Mutating an antibody Fv against ferrous iron transport protein A

The target is ferrous iron transport protein A from Oscillospiraceae, a small protein associated with bacterial iron uptake. The site spans its N-terminus, exposed strands, and neighbouring loops and helices.

Target sequence: MSLISLNTLAVGEKAYVSKLGFGAKDRRRMQDIGLIDGTRVECLGKAISGDPAAYLIRGAVIALRSEDAAKIAVSKI

Starting Fv: VH: EVQLQQSGTVLARPGTSVKMSCKASGYTFTNYFAHWVKQRPGQGLEWIGSIFLSLGNTNYKQKFKGKAKLTAVTSASTAYMEVNSLTNEDSAVYYCTRDYNFIPLAYWGQGTLVTVSA VL: DIQMTQTTSSLSASLGDRVTIGCRASQDSIFGVNWYQQKPDGAVRLLIYYSDELASGVPSRFSGSGSGTHFSLTISNLEQEDIGTYFCHQSGLGTETFGSGTKLEIK

Predicted starting complex, target first:
Amino acid sequence: MSLISLNTLAVGEKAYVSKLGFGAKDRRRMQDIGLIDGTRVECLGKAISGDPAAYLIRGAVIALRSEDAAKIAVSKI
Amino acid sequence: EVQLQQSGTVLARPGTSVKMSCKASGYTFTNYFAHWVKQRPGQGLEWIGSIFLSLGNTNYKQKFKGKAKLTAVTSASTAYMEVNSLTNEDSAVYYCTRDYNFIPLAYWGQGTLVTVSA
Amino acid sequence: DIQMTQTTSSLSASLGDRVTIGCRASQDSIFGVNWYQQKPDGAVRLLIYYSDELASGVPSRFSGSGSGTHFSLTISNLEQEDIGTYFCHQSGLGTETFGSGTKLEIK
């Protein structure tokens, strides 16, 4: 199973965070919300339009736009 | 301090297989990829494939599918690569390298020299 | 398939010079471009990750820049220990791609 973009993770699927494709400021922001080494994420749902999507990240529900989620590489469980 | 220690030089005959190892010392980091990289004499670095240590998921460059097999023993912090059906084209130095803290290919082993000759 | 092109295969420069090594990606580098140094004895180390982040323990005379498909590594105040081959690299989804390398000689 290869790496996928987080925005392609289906509702109910789980993965480990592997890469962040942001510049230093935005990368720090993503790490501050819990996207750190070994973090498990789950896609909980997607808005009717398909964007944004809700993710369970370290016990918090975080909404991410597809354009941001596309810059997060994950290893699906 | 993380160090990657690779197994020693291999002298092999065509048609045989070789299995080499890469052991991390220090901390064990299972939620990262370990990678293997080939370098033929006088040539550049060529990525072979990767393995996600905790899940065992593998990725291969297309030309190495079926040629290289990546495995890992997570409890021993050791990644393995087996290269089969050896030919002279497989004579190379093989590096292991690991991602760390979202930094790609952050740590490198010393390389394993494989020489294939009749 | 992503291709990484280093237009200069070898480069000769004097001590104290400022040198710049270029790298072009065939596709946008979502995860940035990384730079590695291979010493003459074969040892490889990371210099720059995510296009412009300096790796721990790497001298500040090394810097990276670029975005999209054009990237560069700059070495200011060239020192003897900088002899080696420099590779750019792009992380993808499930693949890793190196450039062909730029050999740096001092003369």

Every structure and binding outcome here is a prediction, with no measured affinity behind it. Numbering is sequential along each chain, rather than by an antibody scheme. Antibody residues are marked heavy-chain or light-chain, and unmarked residues belong to the target. Each candidate is compared with the template, the best design so far.

The first candidate carries heavy-chain F52W in CDR-H2, where the phenylalanine rests against Y16 and S75. It is predicted to bind more tightly and becomes the template. Tryptophan keeps both contacts and reaches S18, so its larger ring may cover the strands better, although hydrogen bonds also rearrange elsewhere.

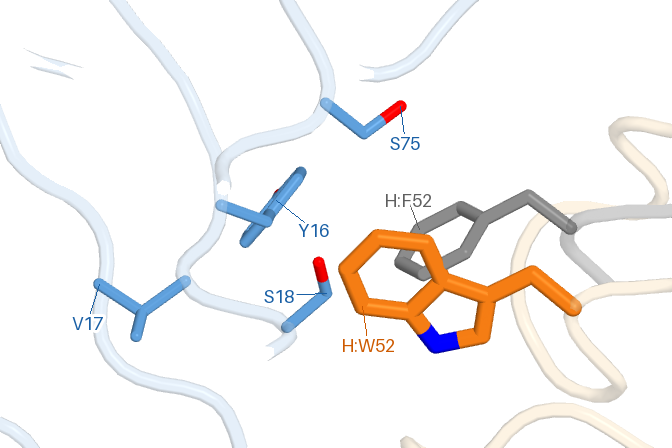
Heavy-chain F52W near Y16, S18 and S75, with the old side chain gray, the new one orange and target residues blue. Throughout, dashed lines are the polar contacts of just the one model drawn; a bond that most other predictions lack is treated as absent in the text.

Next, heavy-chain N31F in CDR-H1 is paired with light-chain I30T in CDR-L1. The old residues touch G38 and K71, respectively. The pair ranks lower. Both replacements keep the same partners, so the contacts don't explain the drop.

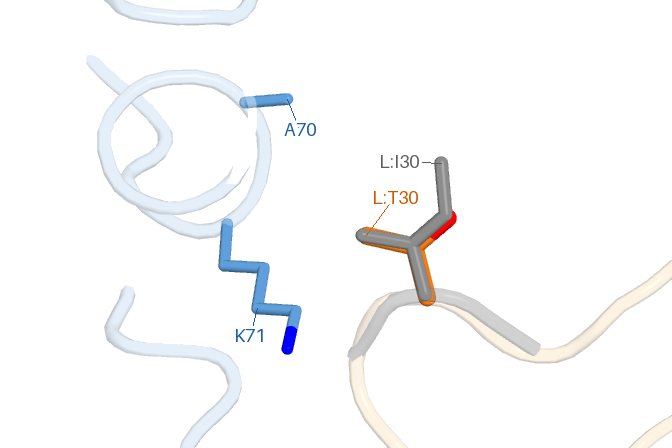
Light-chain I30T beside target A70 and K71.

Heavy-chain N31Q then comes with light-chain I30D, F31I and Y50W. The asparagine touches G38, the isoleucine K71, and the phenylalanine K19, K71 and A73. The CDR-L2 tyrosine lies along G21 to G23, hydrogen bonding to the G21 backbone. Predicted binding is much weaker, and the antibody cannot be placed reliably. Reshaping both aromatic contacts may spoil the fit, but no mutation is isolated.

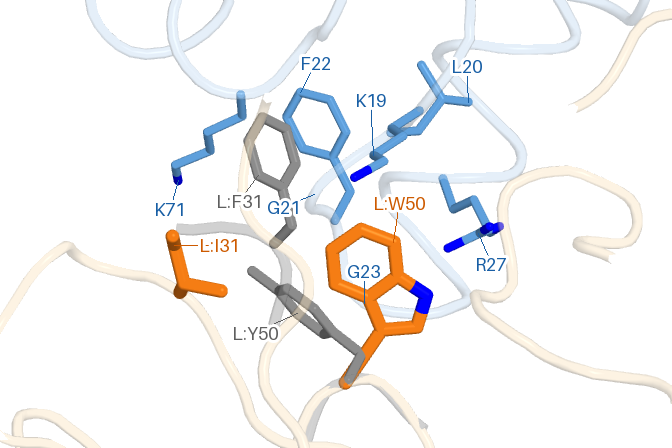
Light-chain F31I and Y50W laid onto the template's pose, near target K19, G21, R27 and K71.

Heavy-chain N57Q and light-chain S91R alter polar contacts: the asparagine touches M1 and hydrogen bonds to S75, while the CDR-L3 serine hydrogen bonds to K19. This candidate ranks far lower, with no dependable binding pose. A bulky positive arginine beside a lysine is a plausible cause, though the glutamine may contribute.

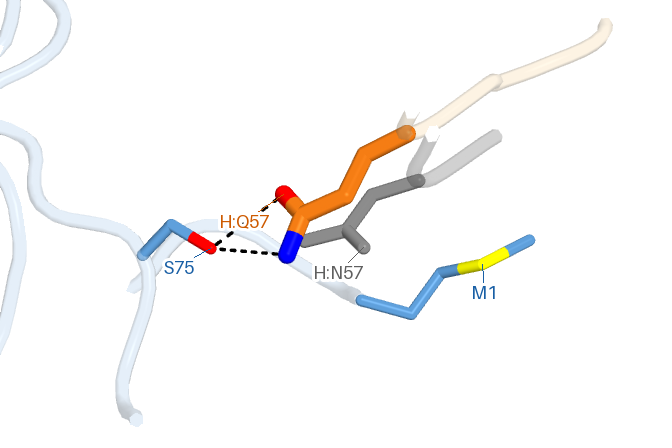
Heavy-chain N57Q with target M1 and S75.

Another candidate combines heavy-chain F29S, F33Q and W52F with light-chain I30T. In that order, the old residues graze D37, touch L3, cover Y16, S18 and S75, and touch K71. The set is predicted to stabilize the complex and is carried forward. Glutamine and threonine keep their predecessors' partners, serine makes no steady contact, and the restored phenylalanine gives up S18. Elsewhere, heavy-chain L55 reaches I77, heavy-chain N57 bonds to the K76 backbone, and heavy-chain F102 meets Q31. The loops may be settling differently, but no single mutation can be credited.

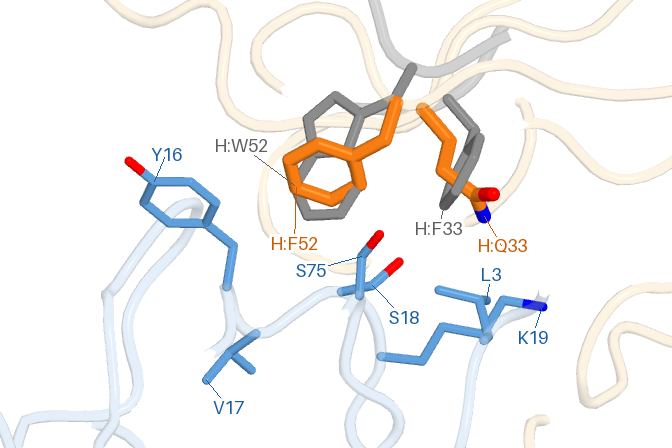
Heavy-chain W52F and F33Q around target L3, Y16, S18 and S75.

Heavy-chain N59M replaces a CDR-H2 asparagine that hydrogen bonds to S2. The ranking is about the same, so the template stays. Methionine lies against S2 and L3, perhaps making up in packing for the missing bond.

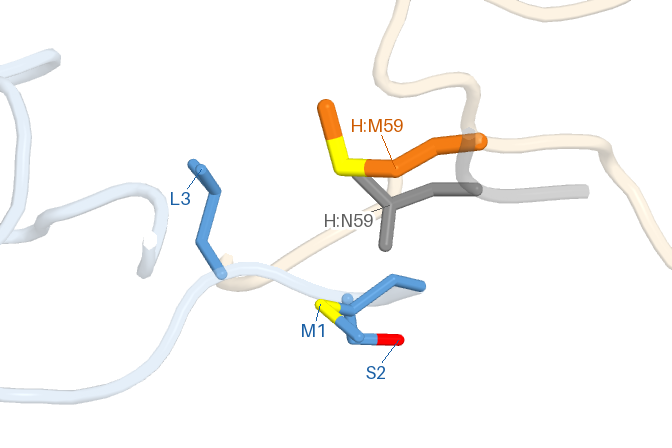
Heavy-chain N59M alongside target M1, S2 and L3.

Light-chain G94V adds a side chain to a CDR-L3 glycine that only brushes L3. It ranks higher and joins the template. Valine itself just skims S2, L3 and K19, but the light-chain L93 backbone gains a hydrogen bond to K19, and light-chain F31 reaches L20. The benefit may be indirect, since valine restricts a loop that glycine leaves flexible.

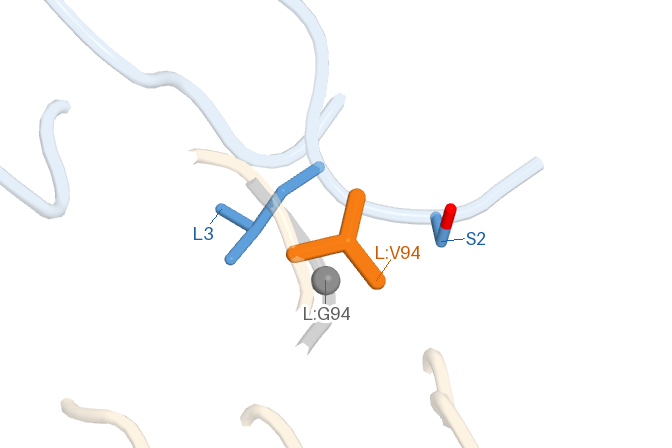
Light-chain G94V near target S2 and L3.

Light-chain S91D puts an acid in place of the serine bonded to K19. The candidate is predicted to bind much more weakly. Aspartate does form a salt bridge with K19, but light-chain Y50 shifts from L20 and R27 to G21. Because light-chain E96 already pairs with that lysine, another carboxylate may cost more in crowding and lost hydration than it returns.

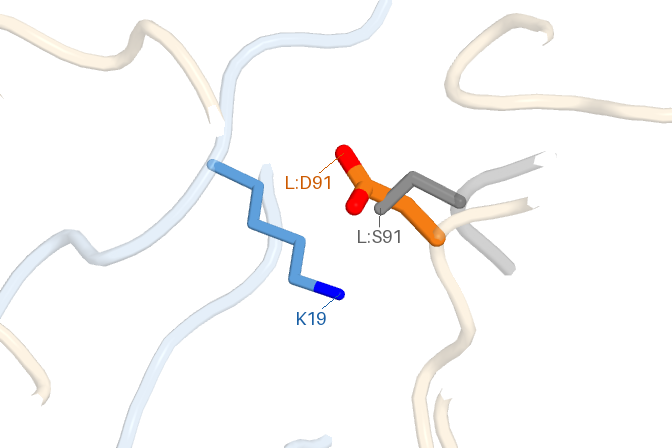
Light-chain S91D and target K19.

Light-chain S91N changes the same K19 partner, together with heavy-chain S54Y at a CDR-H2 serine that grazes Y16. This combination ranks lower. Asparagine still bonds to K19 and tyrosine still only grazes Y16, while heavy-chain N31 loses its hold on Y16 and G38. Either larger side chain could be nudging the antibody out of position.

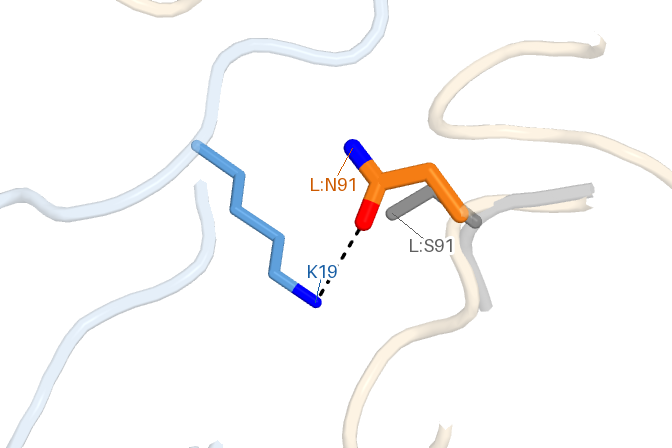
Light-chain S91N next to target K19.

Heavy-chain Y100F arrives with light-chain Y49L, G92A and L93G. The tyrosines lightly touch D37 and R27, respectively. The glycine and leucine both bond to K19 through their backbones, and the leucine sits against I4 and A73. The mutations are predicted to destabilize the complex greatly, leaving its geometry uncertain. Moving a glycine and removing the leucine could reshape CDR-L3 around K19, although the tyrosine changes may also matter.

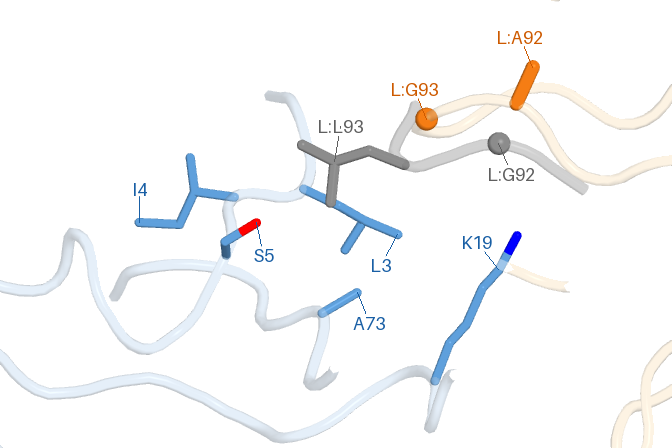
Light-chain L93G and G92A near target L3, I4, K19 and A73.

Heavy-chain N57R is tried with light-chain Y49M, S91Y and E96A. The old residues supply, in order, a hydrogen bond to the K76 backbone, a faint R27 contact, a hydrogen bond to K19 and a salt bridge to K19. The result ranks far lower, and no trustworthy pose emerges. Disrupting the lysine's polar surroundings is one likely contributor.

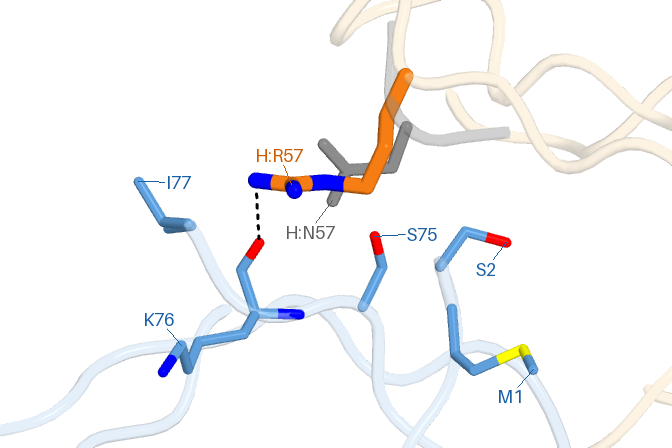
Heavy-chain N57R among target M1, S2, S75, K76 and I77.

Heavy-chain N31E and light-chain T30G follow. The asparagine contacts Y16 and G38, bonding to the latter's backbone, while the threonine brushes G21. Binding is predicted to be far weaker. Glutamate retains only the G38 packing, and glycine remains marginal. Losing Y16 or placing an acid near D37 could be responsible, though the glycine's effect isn't separated.

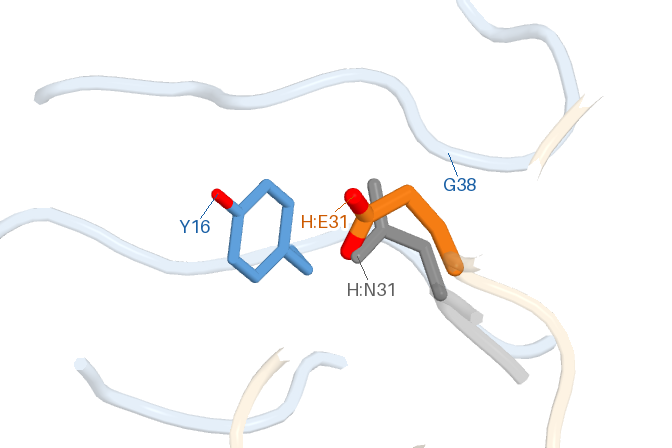
Heavy-chain N31E with target Y16 and G38.

Heavy-chain N57D alone changes the amide bonded to the K76 backbone. It ranks much lower. Aspartate merely skims S2 and S75, while heavy-chain F52 loses Y16 and heavy-chain L55 loses S75 and I77. Aspartate has a similar shape but cannot donate a side-chain hydrogen bond, which suggests that the amide helps anchor CDR-H2.

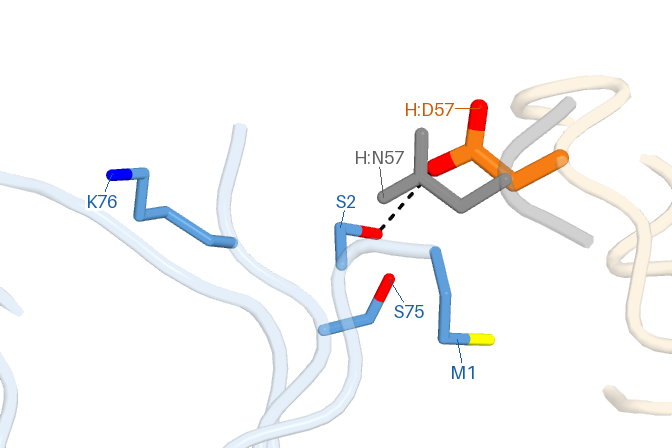
Heavy-chain N57D near target S2, S75 and K76.

Light-chain E53Q and L93R replace the CDR-L2 glutamate paired with R27 and the leucine lying on I4 and A73. Together they are predicted to destabilize the complex severely. Glutamine loses the salt bridge and just grazes A24. Arginine runs along L3, I4 and S5 and bonds to the L3 backbone, but leaves A73. Those additions probably cannot offset the lost charge pair and hydrophobic fit.

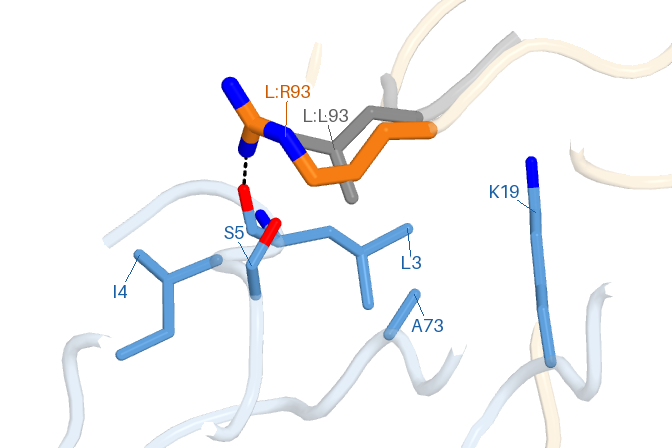
Light-chain L93R beside target L3, I4, S5 and A73.

Light-chain F31Y adds a hydroxyl to the ring contacting K19, L20, G21, K71 and A73. Predicted binding is essentially unchanged, and the template keeps phenylalanine. Tyrosine touches the same residues, suggesting that the ring does the work.

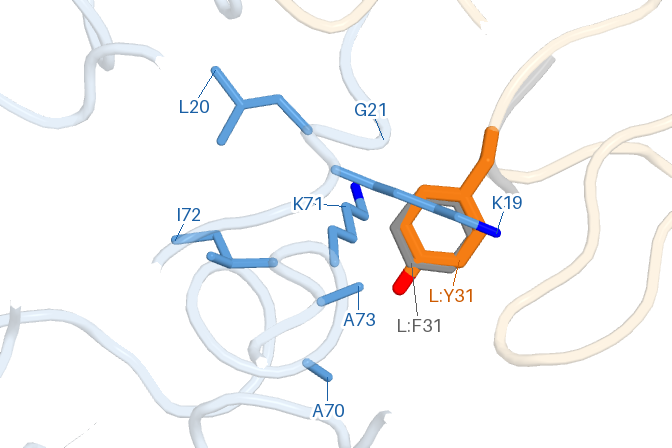
Light-chain F31Y among target K19, L20, G21, K71 and A73.

Heavy-chain Q33W and F102Y are combined with light-chain T30D and V94G. The glutamine touches L3, and the CDR-H3 phenylalanine nestles among V17 to L20, Q31 and L35 to D37. The threonine brushes G21, and the valine S2, L3 and K19. This candidate ranks far lower. Tryptophan adds hydrogen bonds to S18 and S75, and the light-chain replacements stay peripheral, but tyrosine retains only K19 and L20. Its hydroxyl may suit that largely hydrophobic pocket poorly, though undoing the helpful valine could also hurt.

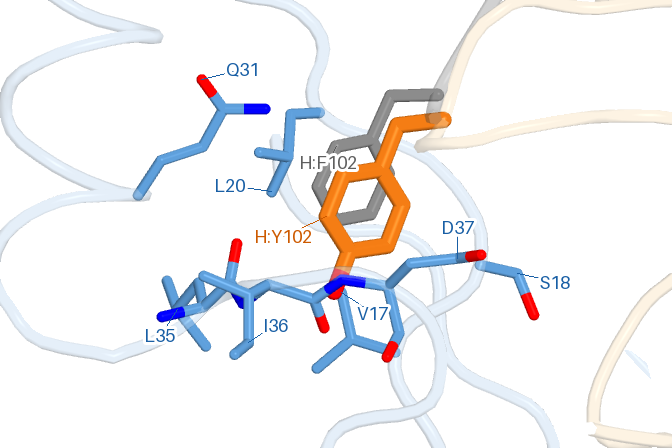
Heavy-chain F102Y with target V17, L20, Q31, L35, I36 and D37.

Heavy-chain N31Y and L105M change the asparagine that touches Y16 and bonds to G38, plus a CDR-H3 leucine without lasting target contact. The pair is predicted to bind more tightly and is kept. Tyrosine contacts Y16 and G38 without the hydrogen bond, and methionine stays off the target. Heavy-chain N57 regains its S75 bond, and heavy-chain T58 pairs backbones with M1. Aromatic packing on Y16 may help, as may internal repacking around the methionine.

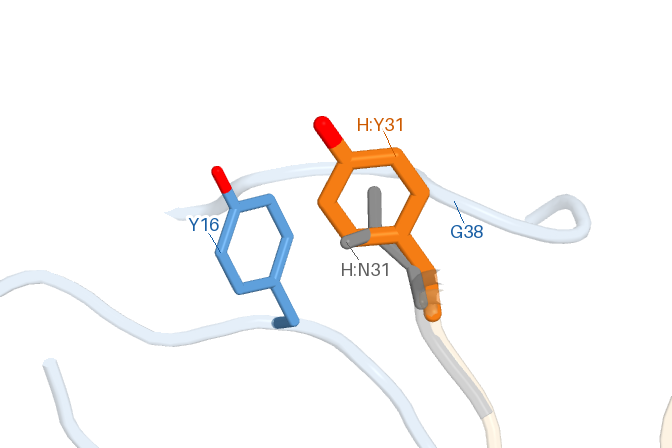
Heavy-chain N31Y beside target Y16 and G38.

That candidate is the best overall and ranks far higher than the start, with a confidently modelled interface. It carries heavy-chain F29S, N31Y, F33Q and L105M, and light-chain I30T and G94V.

Final Fv: VH: EVQLQQSGTVLARPGTSVKMSCKASGYTSTYYQAHWVKQRPGQGLEWIGSIFLSLGNTNYKQKFKGKAKLTAVTSASTAYMEVNSLTNEDSAVYYCTRDYNFIPMAYWGQGTLVTVSA VL: DIQMTQTTSSLSASLGDRVTIGCRASQDSTFGVNWYQQKPDGAVRLLIYYSDELASGVPSRFSGSGSGTHFSLTISNLEQEDIGTYFCHQSGLVTETFGSGTKLEIK

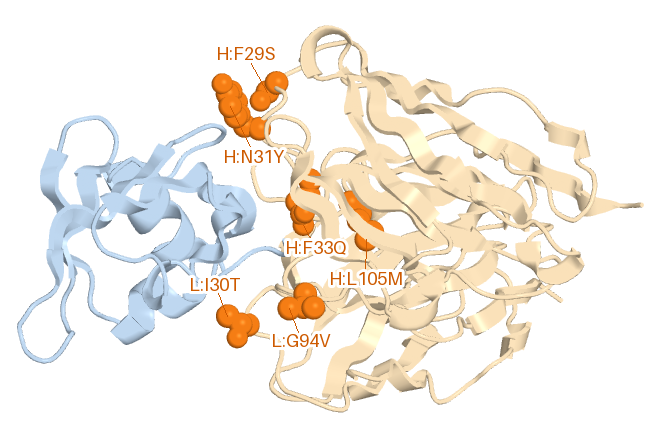
The whole final complex, with the target pale blue, the antibody pale orange and side chains that differ from the start as orange spheres.

The predictions favor a hydrophobic core with specific polar partners. Heavy-chain F102 fills the pocket around L20 and I36, light-chain L93 covers I4 and A73, and light-chain position 31 accepts phenylalanine or tyrosine. Heavy-chain Y31, F52 and L55 gather around Y16, with tryptophan also suiting heavy-chain position 52 in the starting background.

Around K19, the preferred arrangement is small, neutral light-chain S91, acidic light-chain E96 and the CDR-L3 backbone, with valine favored over glycine at light-chain position 94. Light-chain E53 supplies an acid for R27, and heavy-chain N57 an amide for S75 and the K76 backbone.

The clearest things to avoid are aspartates at light-chain 91 and heavy-chain 57, each predicted to weaken binding greatly by itself. Combined mutations argue more tentatively against bulk at light-chain 91, a hydroxyl on heavy-chain F102, an acid at heavy-chain 31, replacing light-chain L93, or removing either salt bridge. An added polar contact is worth judging by what it displaces around it.